The target is a DUF5615 domain-containing protein from Sphingomonadaceae.

Target sequence, numbered sequentially from its first residue: MKFLLDVHVSTVISRALVSGGHDVLRAAIDYPTSADSWLLALAVEESRTIITQDSDFADLIFAFSAAPPPALIYLRCDPMDQHEMVMRILEILESDMLNGHIAVLTPSTTRFRPFPPTSNDNG

Starting binder, a nanobody, numbered in the same sequential way: DVQLQESGGGLVQAGGSLRLSCAASGSIDYVWEVGWWRQAPGKEREFVARITRSGTKRLADSVKGRFTISIDSAENTLALQMNRLKPEDTAVYYCFAFNFLTYWGQGTQVTVSS

The predicted pose of the binder on its target:
């Protein structure tokens, strides 16, 4: 899979994904000052699943009707505890529920919410 | 502190099969994922397959349907069953384990003749 990790996502998560053969783009390295709307557009263009600790990507998609990426993984945990999320992330990558959804991960729960339907579902 | 040793490589004709094994020792209780990468002469290492501690598997598209990854927890060994081998599968195959650090075996040569 292809990923875009926002600036606050830990290096241990990126290294776990790379070890599993995924294509990982890290905003902290390549785009450290880019706005979330620009990063979202890049993820959509390159078909990258976004991993983030920031609600702003979800706000762009659900409140401002931005085009969604393949999936959005929203980590709701203390930044110091991100290493505890590694197994949770690796497991949901193989889930049929991920594509087309936001996955909201806490240390103990995973919830999937589908992206809003597009205006051009049948055209 | 994880030690990995591959075995089972060799020479095989195209269309044949091989089974690679990787014996793991040391501090393996905290490993999140184990698997295989390979490196052909003059190329960068490429991902082959991995399995997570909970048993979730991922294989590269180039080997899907031909290769199978498994763990024998009783013997603490990782296996890669390689079927319908092609000359393009010729490479050194490296076992890996990941837990904050990536641990590598020394590699085993697989050569597929046409």
């Amino acid at each position: 899979m292809k990923f875009l990790l926002d600036v606050h996502v830990s290096t241990v998560i990126s290294r776990a994904l790379v070890s599993g053969g995924h294509d990982v783009l890290r905003a902290a390295i390549d785009y450290p000052t880019s706005a979330d709307s620009w990063l979202l557009a890049l993820a959509v263009e390159e078909s990258r699943t976004i991993i983030t600790q920031d609600s702003d990507f979800a706000d762009l998609i659900f409140a401002f009707s931005a085009a969604p990426p393949p999936a959005l993984i929203y980590l709701r945990c203390d930044p110091m505890d991100q290493h505890e999320m590694v197994m949770r992330i690796l497991e949901i990558l193989e889930s049929d529920m991920l594509n087309g959804h936001i996955a909201v991960l806490t240390p103990s729960t995973t919830r999937f919410r589908p992206f809003p339907p597009t205006s051009n579902d049948n055209g | 502190d994880v030690q990995l040793q591959e075995s089972g490589g060799g020479l095989v004709q195209a269309g044949g099969s091989l089974r690679l094994s990787c014996a793991a020792s040391g501090s393996i209780d905290y490993v999140w994922e184990v698997g295989w990468w390979r490196q052909a002469p003059g190329k960068e290492r490429e991902f082959v397959a991995r399995i997570t501690r909970s048993g979730t598997k991922r294989l590269a598209d180039s080997v899907k349907g031909r290769f199978t990854i498994s763990i024998d927890s009783a013997e603490n060994t990782l296996a890669l069953q390689m079927n319908r081998l092609k000359p393009e599968d010729t490479a050194v195959y490296y076992c890996f384990a990941f837990n904050f650090l990536t641990y590598w075996g020394q590699g085993t040569q697989v050569t597929v003749s046409s």

Every structure and every outcome below is computed by a structure prediction model, and none has been tested at the bench.

## Step 1: R50M + F96I + L101Y

The first step makes three substitutions in the starting design, which serves as the first running best: R50M in CDR2, and F96I and L101Y in CDR3. The target bound by this variant is predicted to associate far less readily than with the running best, so the starting design stands. In that design, Arg50 lies near the target's Gly20, His22, Leu90 and Glu94 without holding any of them firmly, Phe96 rests against the target's Ser19, and Leu101 makes only a light approach to the target's Arg15. For the triple variant the model cannot place the binder with confidence, so there are no new contacts to read. The substitutions remove a positive charge near an acidic residue and an aromatic ring from Ser19, and either loss might matter, but the blame cannot be divided among the three.

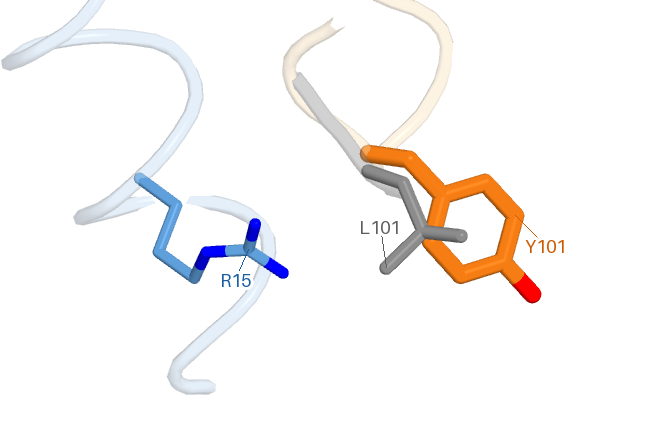
Close-up of L101Y laid onto the earlier design's pose, with the old side chain in gray, the new one in orange and the target's Arg15 in blue. Each close-up shows one of several predicted models, with close polar atoms joined by dashes; only those that persist from model to model count as bonds in the text.

## Step 2: T52L

This step looks at T52L, in CDR2. The predicted call is that it enhances binding, and Leu52 is carried forward. Thr52 sits against the target's Leu90, on a helix. Leu52 keeps that contact and also reaches the neighboring Glu91 of the target. A likely reason is that leucine, larger and fully nonpolar, covers more of the helix surface around Leu90 than threonine can.

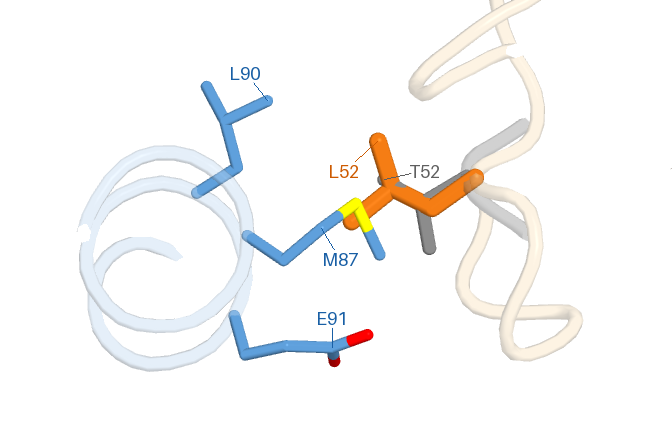
Close-up of T52L, with the target's Met87, Leu90 and Glu91.

## Step 3: Y30N + S54T + F100D

Y30N in CDR1, S54T in CDR2 and F100D in CDR3 are evaluated together for their effect on binding to the target, and the predicted call is favorable. All three are carried forward. Residue 30 has no lasting contact with the target as either tyrosine or asparagine. Ser54 hydrogen-bonds to the target's Glu91; Thr54 keeps that bond and adds contact through its extra methyl group. Phe100 lies against the target's Val12 and His83, whereas Asp100 keeps Val12, loses His83 and forms a salt bridge with the target's Arg15, alongside a hydrogen bond from its own backbone to the same residue. Elsewhere, the binder's Glu33 now meets the target's Leu90, and Arg53 meets Met87. The pairing of opposite charges at Arg15 is an appealing explanation, but this step alone cannot say which substitution helps.

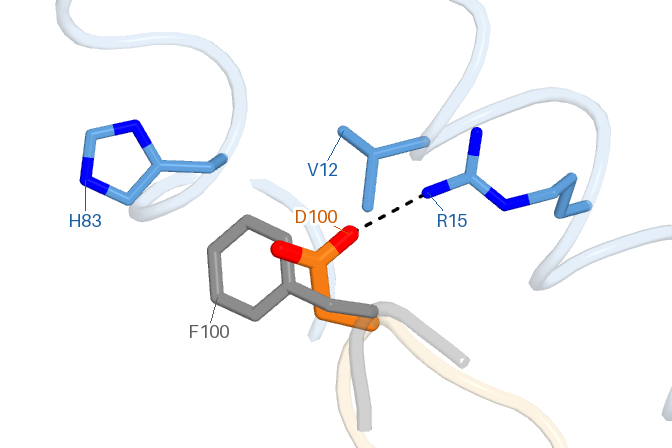
Close-up of F100D, with the target's Val12, Arg15 and His83.

## Step 4: K57T

For the binder carrying K57T, in CDR2, the predicted association with the target is on par with the running best, which is kept unchanged. Lys57 sits at the margin of the interface, only lightly in touch with the target's Glu94, and Thr57 is placed much the same way. Threonine gives up a positive charge near an acidic residue, yet the computed outcome hardly moves. The inference is that this charge is too loosely engaged to count for much.

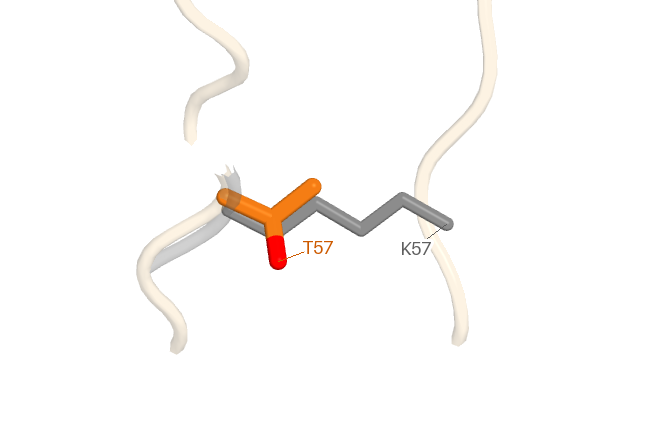
Close-up of K57T, where no target residue is close enough to be drawn.

## Step 5: N99R

The target bound by the N99R variant is predicted to associate about as readily as with the running best, and Asn99 stays. This CDR3 residue makes no lasting contact as asparagine; as arginine it comes only loosely within reach of the target's His83. Next to it, Asp100 loses both its contact with the target's Val12 and its salt bridge with Arg15. That the outcome holds steady without them suggests that neither contributes much to the prediction.

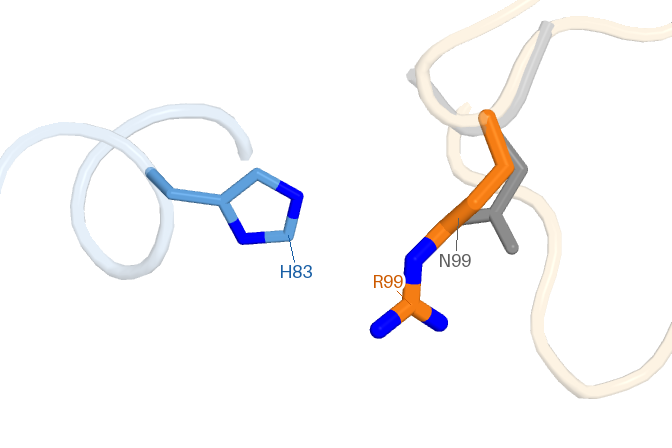
Close-up of N99R, with the target's His83.

## Step 6: E33M

This step looks at E33M, in CDR1. The predicted call is that it enhances binding, and Met33 joins the running best. Glu33 touches only the target's Leu90. Met33 keeps Leu90 and also settles against the target's Ala16, Ser19 and Gly20. Other contacts shift too: the binder's Arg58 gives up a hydrogen bond to the backbone of the target's Gly20 and instead forms a salt bridge with Glu94, while Thr102 gains a hydrogen bond to Ser19. Arg53 loses Met87, and Phe98 loses Ser19. The probable reason is that an uncharged, nonpolar side chain suits a surface that includes alanine and leucine better than a charged one does.

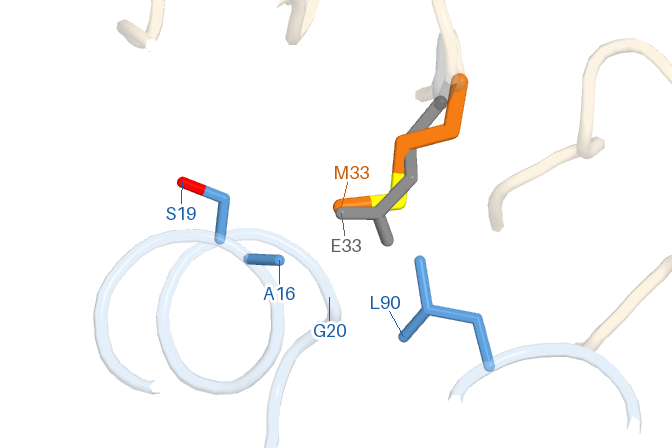
Close-up of E33M, with the target's Ala16, Ser19, Gly20 and Leu90.

## Step 7: L52G

L52G, in CDR2, is evaluated for its effect on binding to the target, and the predicted call is strongly unfavorable. The running best keeps Leu52. That leucine now lies against the target's Met87, Leu90 and Glu91; Gly52 holds none of them. The hydrogen bond from the binder's Thr56 to Glu91 also disappears. Some contacts appear in exchange, with Trp32 meeting the target's His83 and Arg50 meeting Gly20 and His22, but they do not make up the loss. Glycine has no side chain with which to cover this nonpolar patch, which fits the gain seen when leucine replaced threonine here.

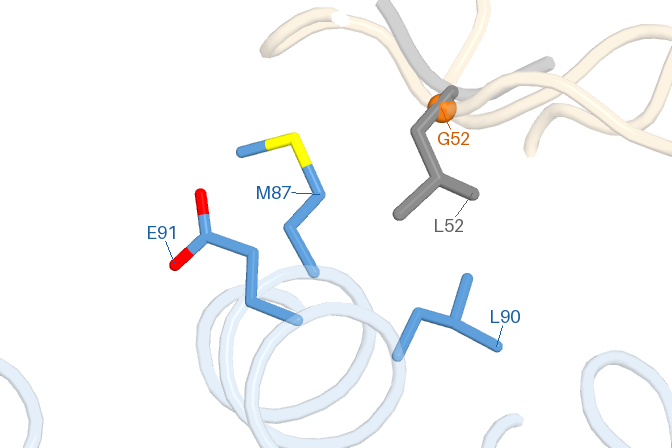
Close-up of L52G, with the target's Met87, Leu90 and Glu91.

## Step 8: R53F

For the binder carrying R53F, in CDR2, the predicted association with the target is disfavored relative to the running best, so Arg53 remains. Both arginine and phenylalanine make only glancing contact with the target's Met87, and the binder's Trp32 even gains a contact with His83. The contacts therefore do not explain the decline.

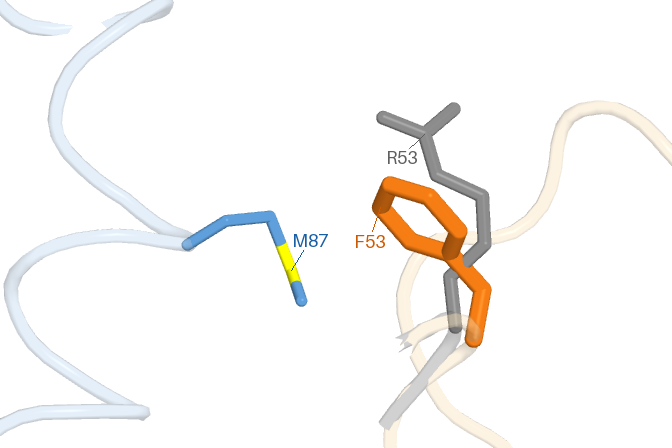
Close-up of R53F, with the target's Met87.

## Step 9: K57T

K57T returns, this time on a running best that carries Met33. The target bound by this variant is again predicted to associate about as readily as with the running best, and Lys57 is retained. As before, both side chains have only a loose contact with the target's Glu94. The change at residue 33 has not made position 57 any more demanding.

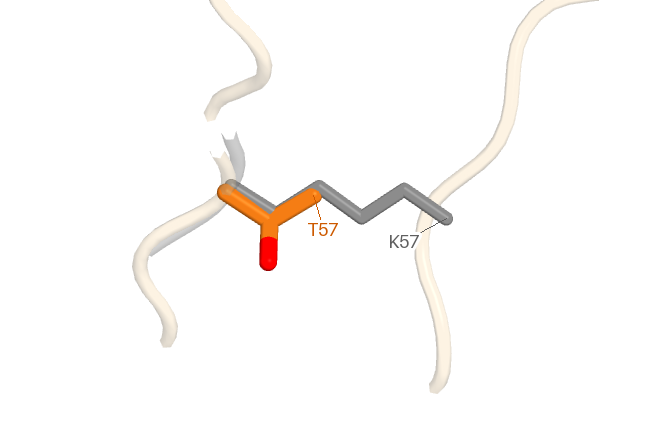
Close-up of K57T in the Met33 background, where no target residue is close enough to be drawn.

## Step 10: D100S

This step looks at D100S, in CDR3. The predicted call is that it does essentially nothing to binding, and Asp100 stays. Asp100 forms a salt bridge with the target's Arg15 and, through its backbone, a hydrogen bond to the same residue. Ser100 has no charge and loses the salt bridge, but the backbone bond persists. The salt bridge thus appears to add little to the predicted outcome.

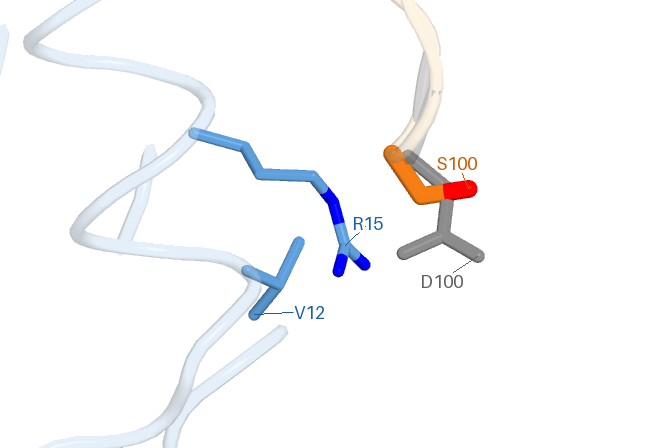
Close-up of D100S, with the target's Val12 and Arg15.

## Step 11: R58K

R58K, in CDR2, is evaluated for its effect on binding to the target, and the predicted call is unfavorable. Arg58 is kept. It lies against the target's Met1, His22 and Glu94 and forms a salt bridge with Glu94. Lys58 retains contact with Glu94 alone, and the salt bridge is no longer seen. Since lysine is also positively charged, charge by itself seems insufficient here; arginine's larger end group probably helps it to hold several residues at once.

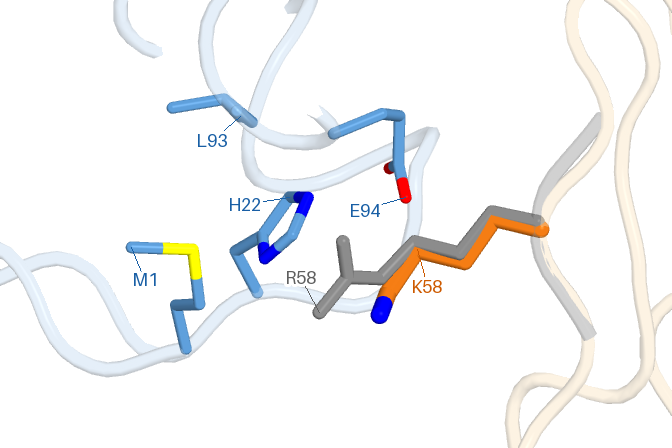
Close-up of R58K, with the target's Met1, His22, Leu93 and Glu94.

## Step 12: D100E

For the binder carrying D100E, the predicted association with the target is on par with the running best, which does not change. Glu100 keeps the negative charge but not the salt bridge with the target's Arg15. It touches the target's Val12 instead, and the backbone hydrogen bond to Arg15 remains. As with serine, losing the salt bridge carries no clear predicted cost.

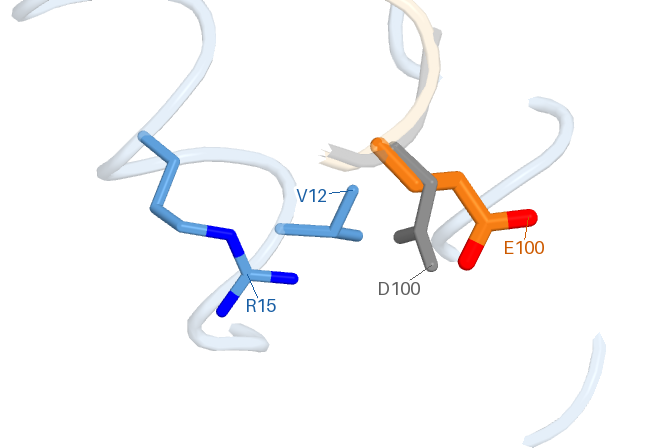
Close-up of D100E, with the target's Val12 and Arg15.

## Step 13: R58Q

The target bound by the R58Q variant is predicted to associate far less readily than with the running best, so Arg58 remains. Glutamine is polar but uncharged, and cannot form the salt bridge that Arg58 makes with the target's Glu94. The model finds no reliable placement for this variant, so the fate of the contacts with the target's Met1 and His22 cannot be read. Loss of the positive charge is the likeliest reason, given that lysine, which keeps it, fares less badly.

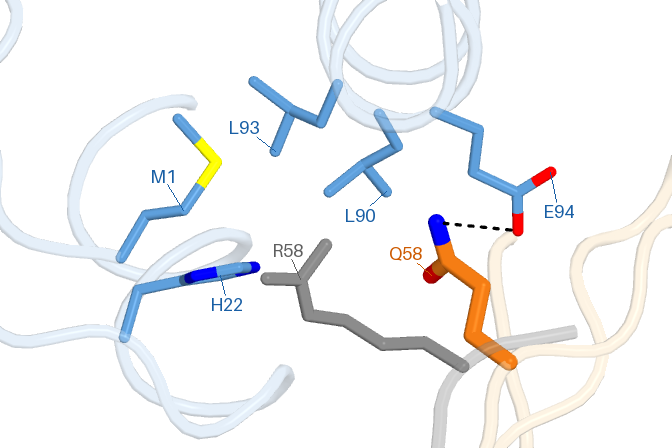
Close-up of R58Q, with the target's Met1, His22, Leu90, Leu93 and Glu94.

## Step 14: W32L + M33E + D100E

This step looks at W32L and M33E in CDR1 together with D100E in CDR3. The predicted call is that the combination reduces binding, and none of it is carried forward. Trp32 lies against the target's Val12, Val86 and Met87; Leu32 loses Val12. Glu33 has only a weak hold on the residues Met33 covers, namely the target's Ala16, Ser19, Gly20 and Leu90. The binder's Arg58 also exchanges its salt bridge with Glu94 for a hydrogen bond to the backbone of Gly20. D100E is neutral alone, so the decline more probably comes from the CDR1 pair. M33E reverses a substitution that was favorable, but the share due to W32L is unknown.

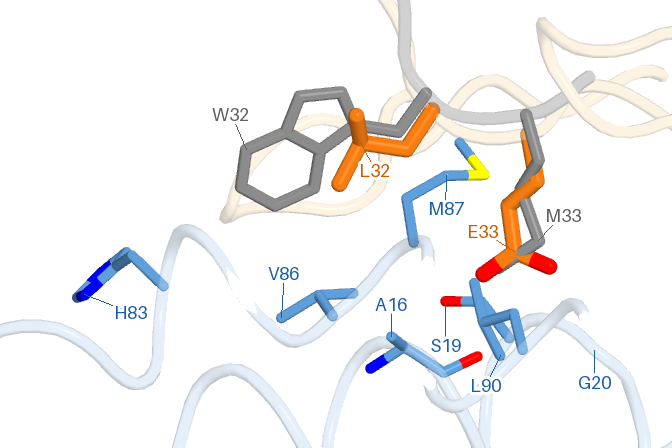
Close-up of M33E + W32L, with the target's Ala16, Ser19, Gly20, His83, Val86, Met87 and Leu90.

## Step 15: R53K

R53K is evaluated for its effect on binding to the target, and the predicted call is neutral. Arg53 stays in the running best. Lysine, like arginine, has only a slight contact with the target's Met87. The swap preserves the positive charge and a long, flexible side chain, which may be why it is tolerated where phenylalanine is not.

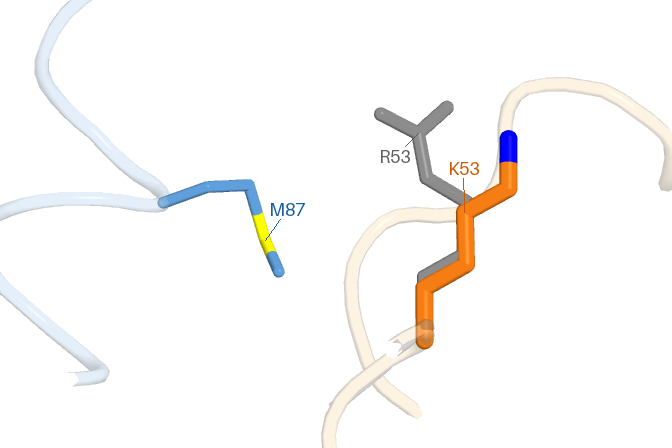
Close-up of R53K, with the target's Met87.

## Step 16: R50Y + L52P + D100A

For the binder carrying R50Y and L52P in CDR2 and D100A in CDR3, the predicted association with the target is strongly disfavored relative to the running best, which stands. Arg50 forms a salt bridge with the target's Glu94; Tyr50 turns to Gly20 and His22 instead, with a hydrogen bond to His22. Pro52 keeps Leu90 but loses the target's Met87 and Glu91, and the binder's Thr56 loses its hydrogen bond to Glu91. Ala100 retains the backbone bond to Arg15. Since serine and glutamate are neutral at position 100, the CDR2 substitutions are the likelier cause, though they cannot be separated from each other.

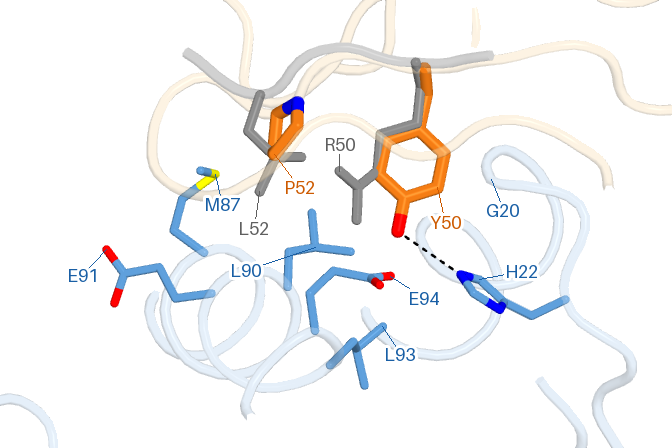
Close-up of R50Y + L52P, with the target's Gly20, His22, Met87, Leu90, Glu91, Leu93 and Glu94.

## Step 17: K57R + R58Y + D100E

The target bound by the variant with K57R and R58Y in CDR2 and D100E in CDR3 is predicted to associate less readily than with the running best, so all three are set aside. Arg57 remains only loosely near the target's Glu94. Tyr58 keeps contact with His22 and Glu94 but loses Met1 and the salt bridge. D100E is neutral alone, and position 57 has so far proved tolerant, so R58Y is the probable source of the decline: tyrosine offers an aromatic ring but no positive charge for Glu94.

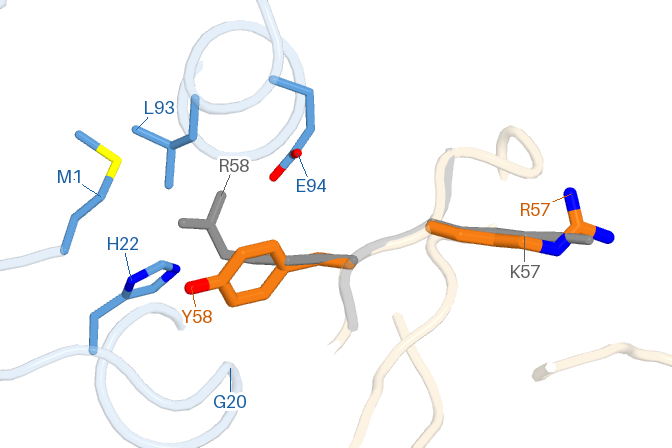
Close-up of R58Y + K57R, with the target's Met1, Gly20, His22, Leu93 and Glu94.

## Step 18: T102R

This step looks at T102R, near the end of CDR3. The predicted call is that it reduces binding, and Thr102 is retained. Both residues hydrogen-bond to the target's Ser19, so that contact is not what is lost. Instead, the binder's Met33 gives up the target's Ser19 and Gly20, while Trp32 gains His83 and Phe98 gains Ser19. The much larger, charged arginine may disturb the fit around Met33.

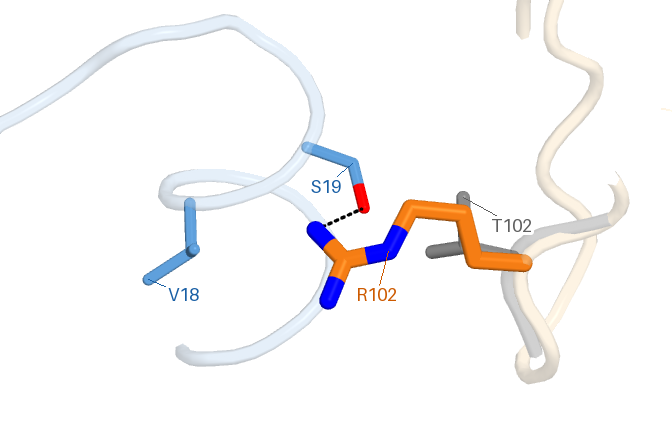
Close-up of T102R, with the target's Val18 and Ser19.

## Step 19: D100G

D100G is evaluated for its effect on binding to the target, and the predicted call is neutral; the running best is unchanged. Gly100 has no side chain and so no salt bridge with the target's Arg15, yet the backbone hydrogen bond to Arg15 survives. This agrees with the serine and glutamate variants: the side chain here seems to matter little.

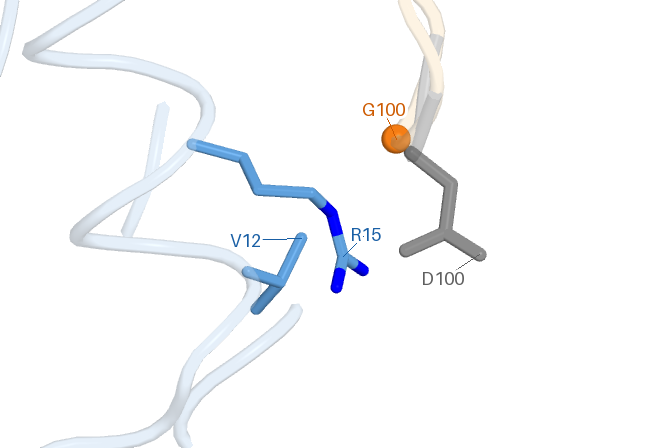
Close-up of D100G, with the target's Val12 and Arg15.

## What this target favors in a binder

The overall best is the design reached at step 6, which carries Y30N, E33M, T52L, S54T and F100D and is predicted to bind far better than the starting nanobody.

Final binder sequence: DVQLQESGGGLVQAGGSLRLSCAASGSIDNVWMVGWWRQAPGKEREFVARILRTGTKRLADSVKGRFTISIDSAENTLALQMNRLKPEDTAVYYCFAFNDLTYWGQGTQVTVSS

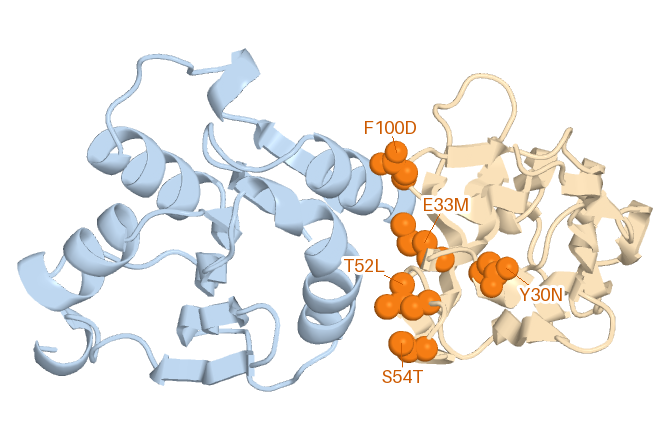
The whole final complex, with the target in pale blue, the binder in pale orange and the side chains that differ from the start as orange spheres.

The predictions favor a nonpolar center flanked by positive charge. At position 52, a leucine covering the target's Met87, Leu90 and Glu91 is preferred to threonine, and glycine is best avoided; proline also appears in a poor combination. At position 33, methionine suits the surface formed by the target's Ala16, Ser19, Gly20 and Leu90 better than glutamate.

Position 58 calls for arginine, which reaches the target's Met1 and His22 and pairs with Glu94. Lysine is predicted to be worse and glutamine much worse, while tyrosine appears only in a weaker combination. Arg50 also pairs with Glu94 and is probably worth keeping, although it was changed only alongside other residues. The same caution applies to Trp32 and Phe96.

At position 54, threonine retains the hydrogen bond to the target's Glu91, but its own benefit was never isolated. Thr102 is better left small, since arginine there is unfavorable. Position 53 accepts arginine or lysine but not phenylalanine, for reasons the contacts do not show.

Some positions leave room for other needs. Threonine is as good as lysine at position 57, and arginine as good as asparagine at 99. At position 100, aspartate, serine, glutamate and glycine are predicted to be about equal, and the backbone bond to the target's Arg15 persists in each. A salt bridge visible in a model is therefore not proof of a gain: the one at Arg15 seems dispensable, whereas replacing the arginine that pairs with Glu94 from position 58 is costly in every variant tried.